Mutating a minibinder against a pentapeptide repeat protein

An exposed tyrosine on a beta strand marks the binding site on this target, a pentapeptide repeat protein from Crocosphaera. Around it lie other aromatic rings and several charged side chains, and a 90-residue minibinder meets them mainly with two helices.

Target sequence: MLRFRLSELKQRYALGERHFSDIDLSGLDLSGLNLEDVNFLGVNLQGANLQGTHLQRANLKDVNLADSNLYRAKLNDTNLRKSNLEEAICHYAFIDNTDLDYACLKRTDFSEAYLRNVSVKGTQINKTDFTDSTLIDVNLSQAHVIEIYYSSNCSPQ

Starting binder sequence: KLKEVKKVADRVVHFIDFMKNYKKYDEKTQFESVAIQSNLIYKLYKKDPSLKEEGYELLTEEEKEEWEEVKKILKEKFGVDDNMKVTKNN

In silico complex, binder last:
């Protein structure tokens, strides 16, 4: 897996490149970047800082986002199938029209996040925190739920 | 007290971010999203009314300007008053 430097990623993206499959971006500070429409299939983002990052319409299938910081990230219209979000911080993130099928959400913090029309078929939900989040059209009956936290004002269906 | 003031500011900023693109959703979703997010702020204001001003003061000048614009839309379209309480049926 090819290790990228932040400057290389930023330069290639600014030149119009969108396909970055199977690269290593672990631990990088990607905060606030515009990475809309990026193809990050199979990318390693473990421990990356994605605070406030624009990832709308990204392909994040098979991505490793374990221990990453997605605080206030924009994840609308993303593909997160089979991704690993274990211990990721998604506090105040925006997650709309997003596919999380077969993802791992163990100990993922979605507190205060906005989630609408999110598919969770076969998703692992264990100690996953949705406290004070906005949950609209999220059908948890299709997920593998072991332990989940939410408040009475956000009733998942 | 300081944690609650920060929570108000964070919820306000998050609501501002939602409202920047609220028209991309159908109207059912717009009203549902507004009702949930406004109520999260209203509960804090109701519990401690001083949080309204104190939370506002934590906003940047840009965020204050954005919030004033958002509050006008909330009142005119969504029936949400300055305390983030949903008034009468929409």
């Amino acid at each position: 897996m090819l290790r990228f430097r932040l400057s290389e990623l930023k330069q290639r993206y600014a030149l119009g490149e969108r396909h970055f499959s199977d690269i290593d971006l672990s631990g990088l500070d990607l905060s606030g970047l515009n990475l809309e429409d990026v193809n990050f299939l199979g990318v390693n983002l473990q421990g990356a800082n994605l605070q406030g990052t624009h990832l709308q319409r990204a392909n994040l299938k098979d991505v490793n986002l374990a221990d990453s910081n997605l605080y206030r990230a924009k994840l609308n219209d993303t593909n997160l199938r089979k991704s690993n979000l274990e211990e990721a911080i998604c506090h105040y993130a925006f997650i709309d029209n997003t596919d999380l099928d077969y993802a791992c959400l163990k100990r993922t913090d979605f507190s205060e996040a906005y989630l609408r029309n999110v598919s969770v078929k076969g998703t692992q939900i264990n100690k996953t925190d949705f406290t004070d989040s906005t949950l609209i059209d999220v059908n948890l009956s299709q997920a593998h739920v072991i332990e989940i936290y939410y408040s009475s004002n956000c009733s998942p269906q | 007290k300081l944690k609650e003031v920060k929570k108000v500011a964070d919820r306000v900023v998050h609501f501002i971010d939602f409202m920047k693109n609220y028209k991309k959703y159908d109207e059912k979703t717009q009203f549902e999203s507004v009702a949930i997010q406004s109520n999260l702020i209203y509960k804090l204001y109701k519990k401690d009314p001083s949080l309204k001003e104190e939370g506002y003061e934590l906003l940047t000048e840009e965020e204050k300007e954005e919030w004033e614009e958002v509050k006008k839309i909330l009142k005119e379209k969504f029936g949400v008053d300055d305390n983030m309480k949903v008034t009468k049926n929409n």

All structures and binding effects here are predicted by computation, and none is an experimental finding. Each mutant is built on the current lead, the best binder so far, and mutated positions always belong to the binder.

The first mutant changes Y to K at position 25, a loop site resting on target D96 and R116, and L to I at position 40, which meets target D132 from helix 2. What would you expect this to do to binding? The prediction is a large weakening, with no reliable placement of the binder. Lysine may be unwelcome beside target R116, but the two mutations cannot be judged separately. The starting design remains the current lead.

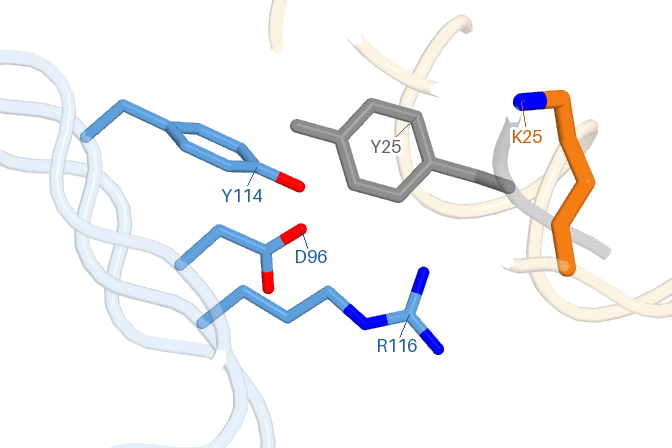
Y to K at position 25 near target D96, Y114 and R116, with the old side chain gray, the new one orange and target residues blue. Each close-up shows one of several predicted models, with close polar atoms joined by dashes; only those that persist from model to model count as bonds in the text.

Does binding survive K to Q at position 6, a helix 1 site with no lasting contact, and I to Q at position 36, a helix 2 site against target T134 and I136? Yes, and predicted binding improves greatly. Binder Q36 still touches target T134 and adds a hydrogen bond to the backbone of L135, while binder L40 reaches target N153. An amide pairing with exposed strand backbone is the likeliest reason. Both mutations are carried forward.

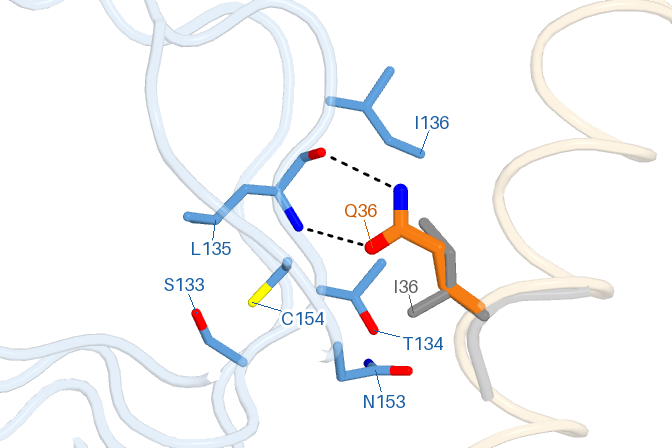
I to Q at position 36, with target T134, L135 and I136.

Next come N to D at position 21, which has no stable contact, Q to M at position 37, which grazes target Y114 and T134, and L to K at position 40, which rests on target D132 and N153. Do they improve or worsen binding? They improve it in the model. On helix 2, M37 settles against target Y114 and T134, while K40 forms a salt bridge with target E112 and a hydrogen bond to the backbone of D132. Closer packing and a positive charge beside acidic residues may both help. This mutant becomes the current lead.

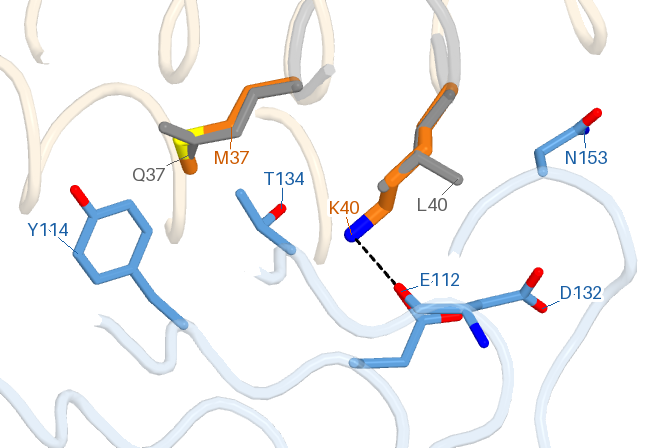
L to K at position 40 and Q to M at position 37, with target E112, Y114, D132 and T134.

Binder H14, on helix 1, sits among target Y92, F94, A113 and Y114 and hydrogen bonds to the Y92 backbone. Binder T29, on helix 2, touches target R116. Is H to F at position 14 with T to W at position 29 a downgrade? Yes, a large predicted one, and it is dropped. Both new rings keep the old neighbors, but phenylalanine cannot make histidine's hydrogen bond, and binder Q36 loses its bond to target L135. Packing alone seems a poor substitute.

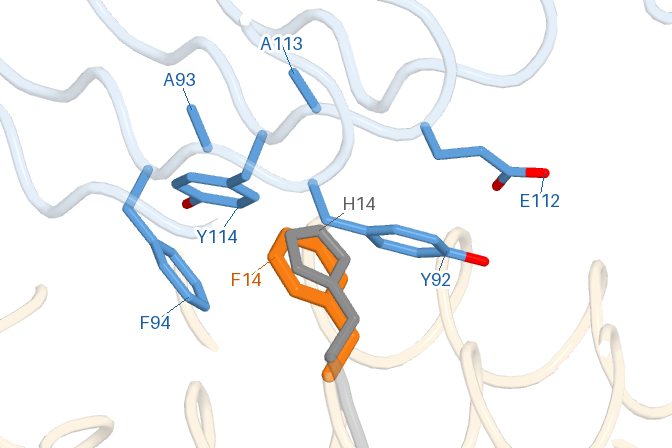
H to F at position 14, among target Y92, F94, A113 and Y114.

Take D to M at position 10, which touches target Y92, D to G at position 17, which pairs with target R72 and touches F94, and K to N at position 40, which holds target E112 and D132. Is this binder stronger, weaker or unchanged? It is predicted to be much weaker and finds no convincing bound arrangement. Removing two salt bridges is a plausible cause, and glycine may also loosen helix 1.

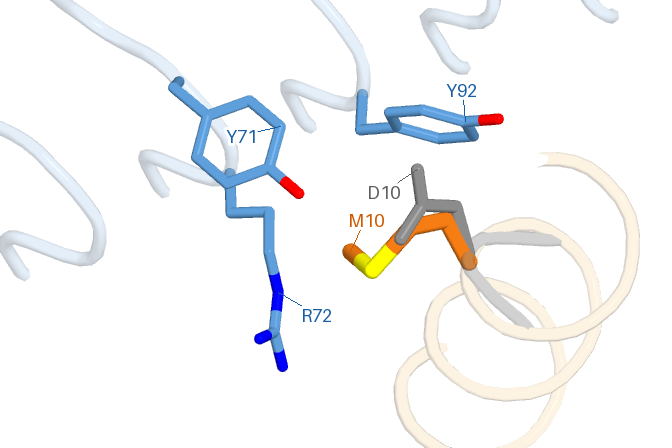
D to M at position 10, laid onto the earlier design's pose, with target Y71, R72 and Y92.

Another mutant combines K to Y at position 7, which brushes target Y92 and E112, H to Y at position 14, which bonds to the target Y92 backbone, and S to N at position 33, which hydrogen bonds to target Y114. What effect, if any, would you expect? Modelled binding falls sharply, and the complex becomes uncertain. Larger side chains at 14 and 33 may not reproduce the original hydrogen bonds.

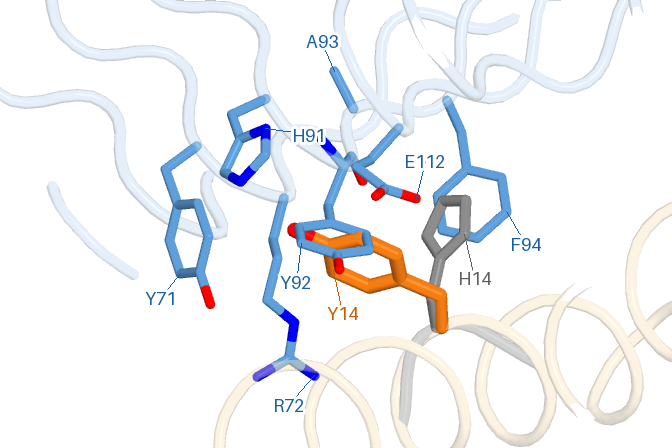
H to Y at position 14, laid onto the earlier design's pose, with target R72, Y92 and F94.

Is binding left intact by K to Y at position 7, on the fringe of target Y92 and E112, together with K to H at position 40, the partner of target E112 and D132? No, it is predicted to suffer badly, with no dependable docking. Histidine is shorter than lysine and mostly uncharged, so it probably gives up the salt bridge, though the tyrosine may share the blame.

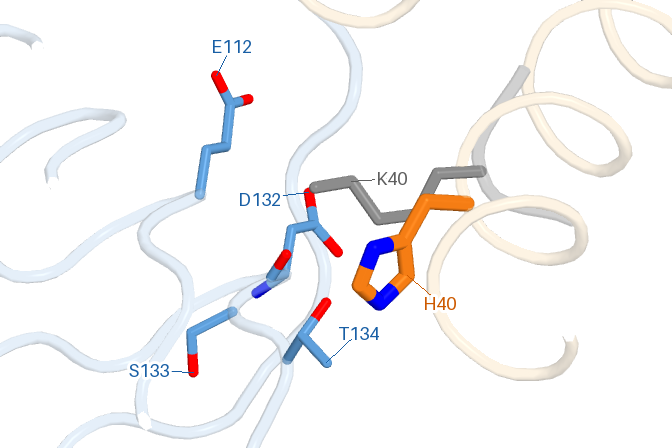
K to H at position 40, with target E112, D132, S133 and T134.

Consider D to N at position 17, which pairs with target R72, E to R at position 32, which lies near the similarly charged target D137, and K to Y at position 43, which skims target N153. Does binding get better or worse? It gets far worse in the prediction. Binder R32 gains a salt bridge to target D137 and touches I136, but binder N17 keeps only target F94, and Y43 holds nothing steadily. Binder D10 takes over target R72. The lost charge at 17 may matter, although these contacts do not explain so large a drop.

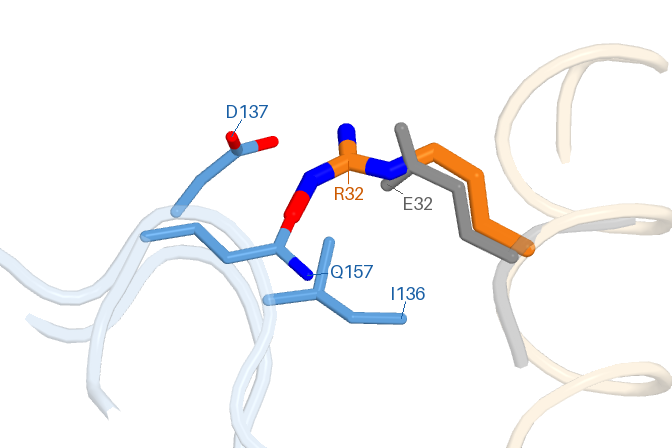
E to R at position 32, with target I136 and D137.

Binder D17 pairs with target R72, and binder S33 hydrogen bonds to target Y114. Should D to N at position 17 with S to R at position 33 count as a downgrade from the current lead? Yes, a severe computed downgrade that leaves the binder's position unresolved. Asparagine removes a charge, and arginine probably crowds a space suited to serine.

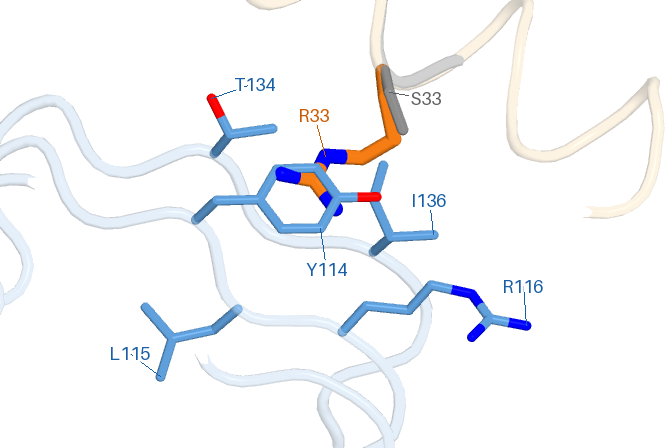
S to R at position 33, laid onto the earlier design's pose, with target Y114, R116 and I136.

Now D to N at position 17, opposite target R72, joins K to L at position 24, loosely near target N76 and D96, and K to R at position 40, bonded to target E112 and D132. Which bin fits: stronger, weaker or no change? Weaker, by prediction. The salt bridges from 17 and 40 disappear, although binder D10 picks up target R72 and binder R40 bonds to the backbone of target D132 and S133. Binder H14 shifts its backbone bond from target Y92 to E112 and leaves A113 and Y114, suggesting a poorer central fit.

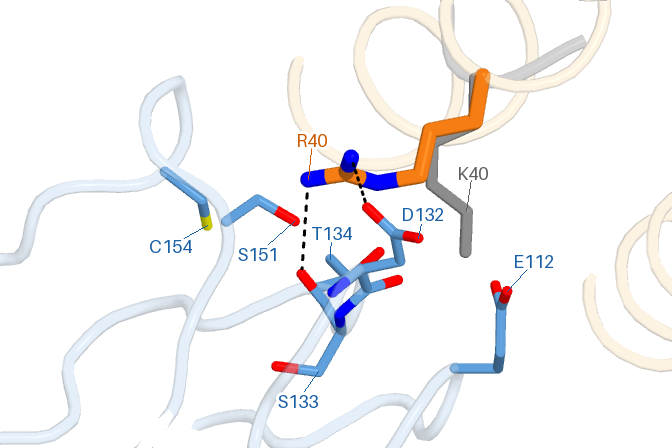
K to R at position 40, with target E112, D132 and S133.

What would you expect from T to Y at position 29, against target R116, E to I at position 32, near target D137, and K to R at position 40, paired with target E112 and D132? Predicted binding weakens greatly. Locally the contacts look good: binder Y29 adds a hydrogen bond to target D137, I32 meets target I136, and R40 keeps lysine's interactions. However, binder Q36 loses its bond to target L135 and H14 leaves target A113, so gains at the edge may come at the expense of existing anchors.

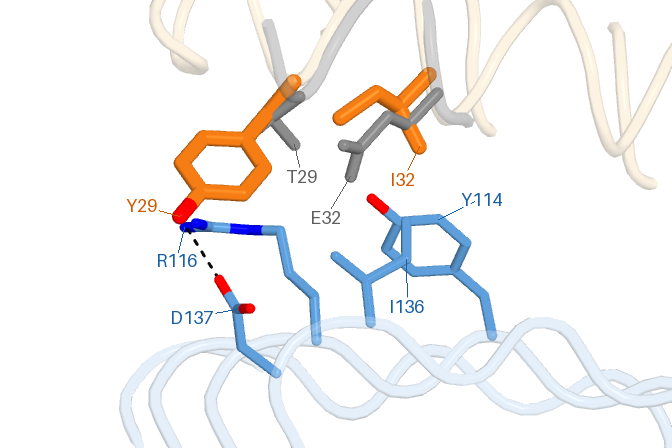
T to Y at position 29 and E to I at position 32, with target R116, I136 and D137.

Binder R11 lies against target Y92 and forms salt bridges with E112 and D132, while binder H14 nestles among the target's aromatic rings. Does binding withstand R to H at position 11 and H to K at position 14? No, the model finds it heavily impaired and offers no trustworthy complex. Moving the positive charge one helical turn probably takes it from acidic partners to a less suitable setting.

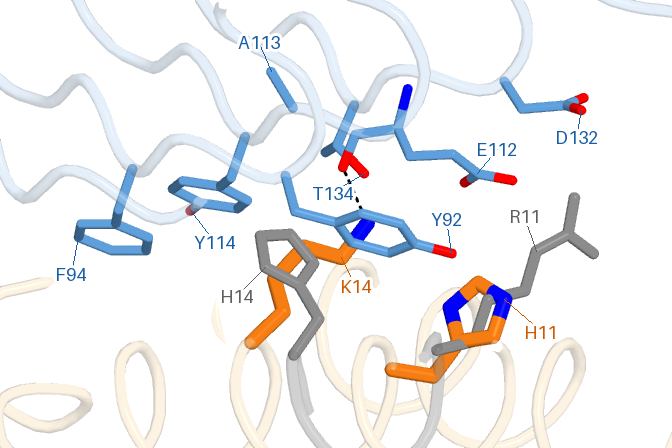
R to H at position 11 and H to K at position 14, with target Y92, F94, E112 and D132.

Suppose K to F at position 7, in faint contact with target Y92 and E112, accompanies F to S at position 18, against target F94 and Y114, and K to R at position 40, bonded to target E112 and D132. Does this help or hurt? It hurts predicted binding greatly, and no clear binding mode emerges. Serine cannot cover aromatic rings as phenylalanine does, which makes position 18 a reasonable but unproven suspect.

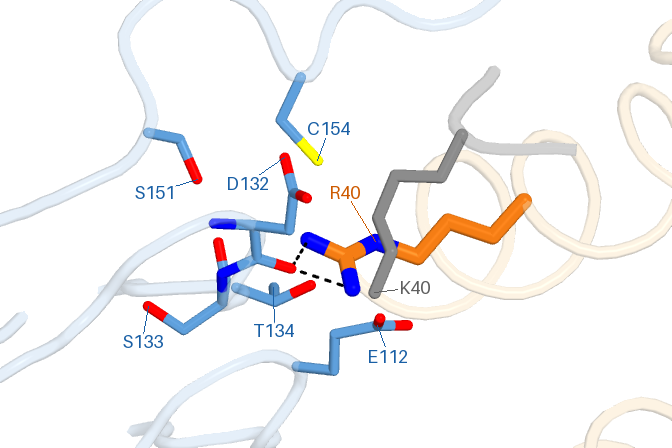
K to R at position 40, beside target E112, D132, S133 and T134.

A further mutant has R to K at position 11, which engages target Y92, E112 and D132, K to R at position 24, which just reaches target N76 and D96, and S to Y at position 33, which bonds to target Y114. Is it a step down? Yes, a steep one in the model. Binder R24 gains salt bridges to target D77 and D96, but K11 retains only target E112, and Y33 touches target Y114 without a hydrogen bond. Binder F18 also loses target Y114, and Q36 its backbone bond, perhaps because the bulky tyrosine props the helices away.

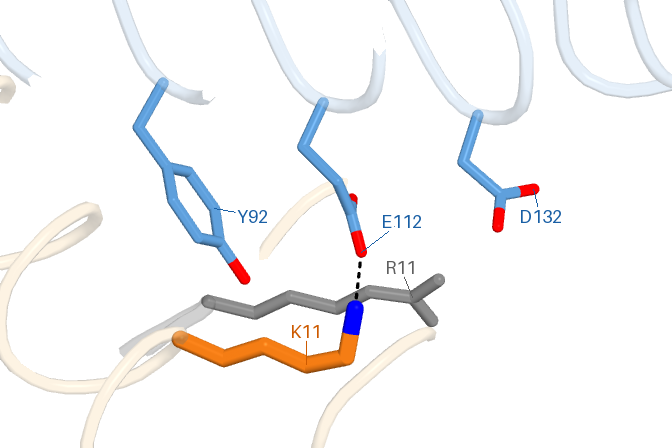
R to K at position 11, with target Y92, E112 and D132.

Binder D10 and R11 both touch target Y92, R11 also pairs with target E112 and D132, and binder Y25 covers target D96 and R116. Would you class D to E at position 10, R to Q at position 11 and Y to R at position 25 as stronger, weaker or unchanged? The computed answer is weaker. Binder E10 hydrogen bonds to target Y71, K7 pairs with target D132, and R25 engages target D96 and Y114. Against that, R25 approaches the positive target R116, and Q11 trades its salt bridges for a hydrogen bond to target E112. These costs plausibly outweigh the gains.

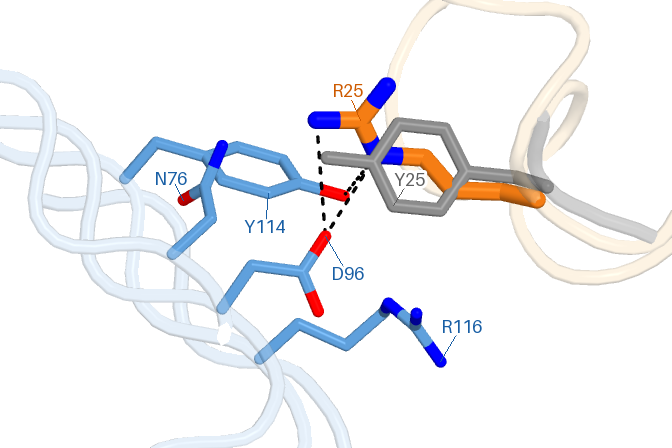
Y to R at position 25, with target D96, Y114 and R116.

The best design overall is the third mutant, predicted to bind far better than the start. It carries K to Q at position 6, N to D at position 21, I to Q at position 36, Q to M at position 37 and L to K at position 40.

Final binder sequence: KLKEVQKVADRVVHFIDFMKDYKKYDEKTQFESVAQMSNKIYKLYKKDPSLKEEGYELLTEEEKEEWEEVKKILKEKFGVDDNMKVTKNN

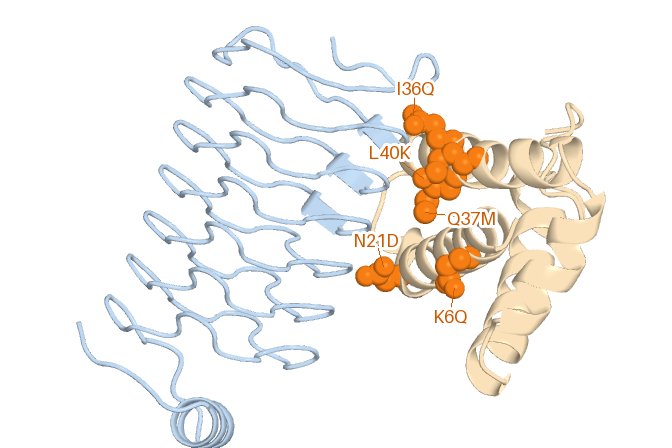
The whole final complex, with the target pale blue, the binder pale orange and side chains that differ from the start as orange spheres.

Because every mutant combines mutations, preferences at single positions are inferences. On binder helix 1, the predictions favor histidine at 14 to bond with the target Y92 backbone and an aromatic ring at 18 to cover target F94 and Y114. Flanking these, they favor arginine at 11 for target E112 and D132, and aspartate at 17 for target R72. In the loop, tyrosine at 25 suits the mixed charges of target D96 and R116.

On binder helix 2, the predictions favor a small hydroxyl side chain at 33 for target Y114, glutamine at 36 for the target L135 backbone, methionine at 37 for packing, and lysine at 40 for target E112 and D132. They argue against replacing H14, shrinking F18, enlarging S33, neutralizing 11, 17 or 40, or placing a positive charge at 25. New contacts at the rim do not make up for disturbing these anchors in any mutant modelled here.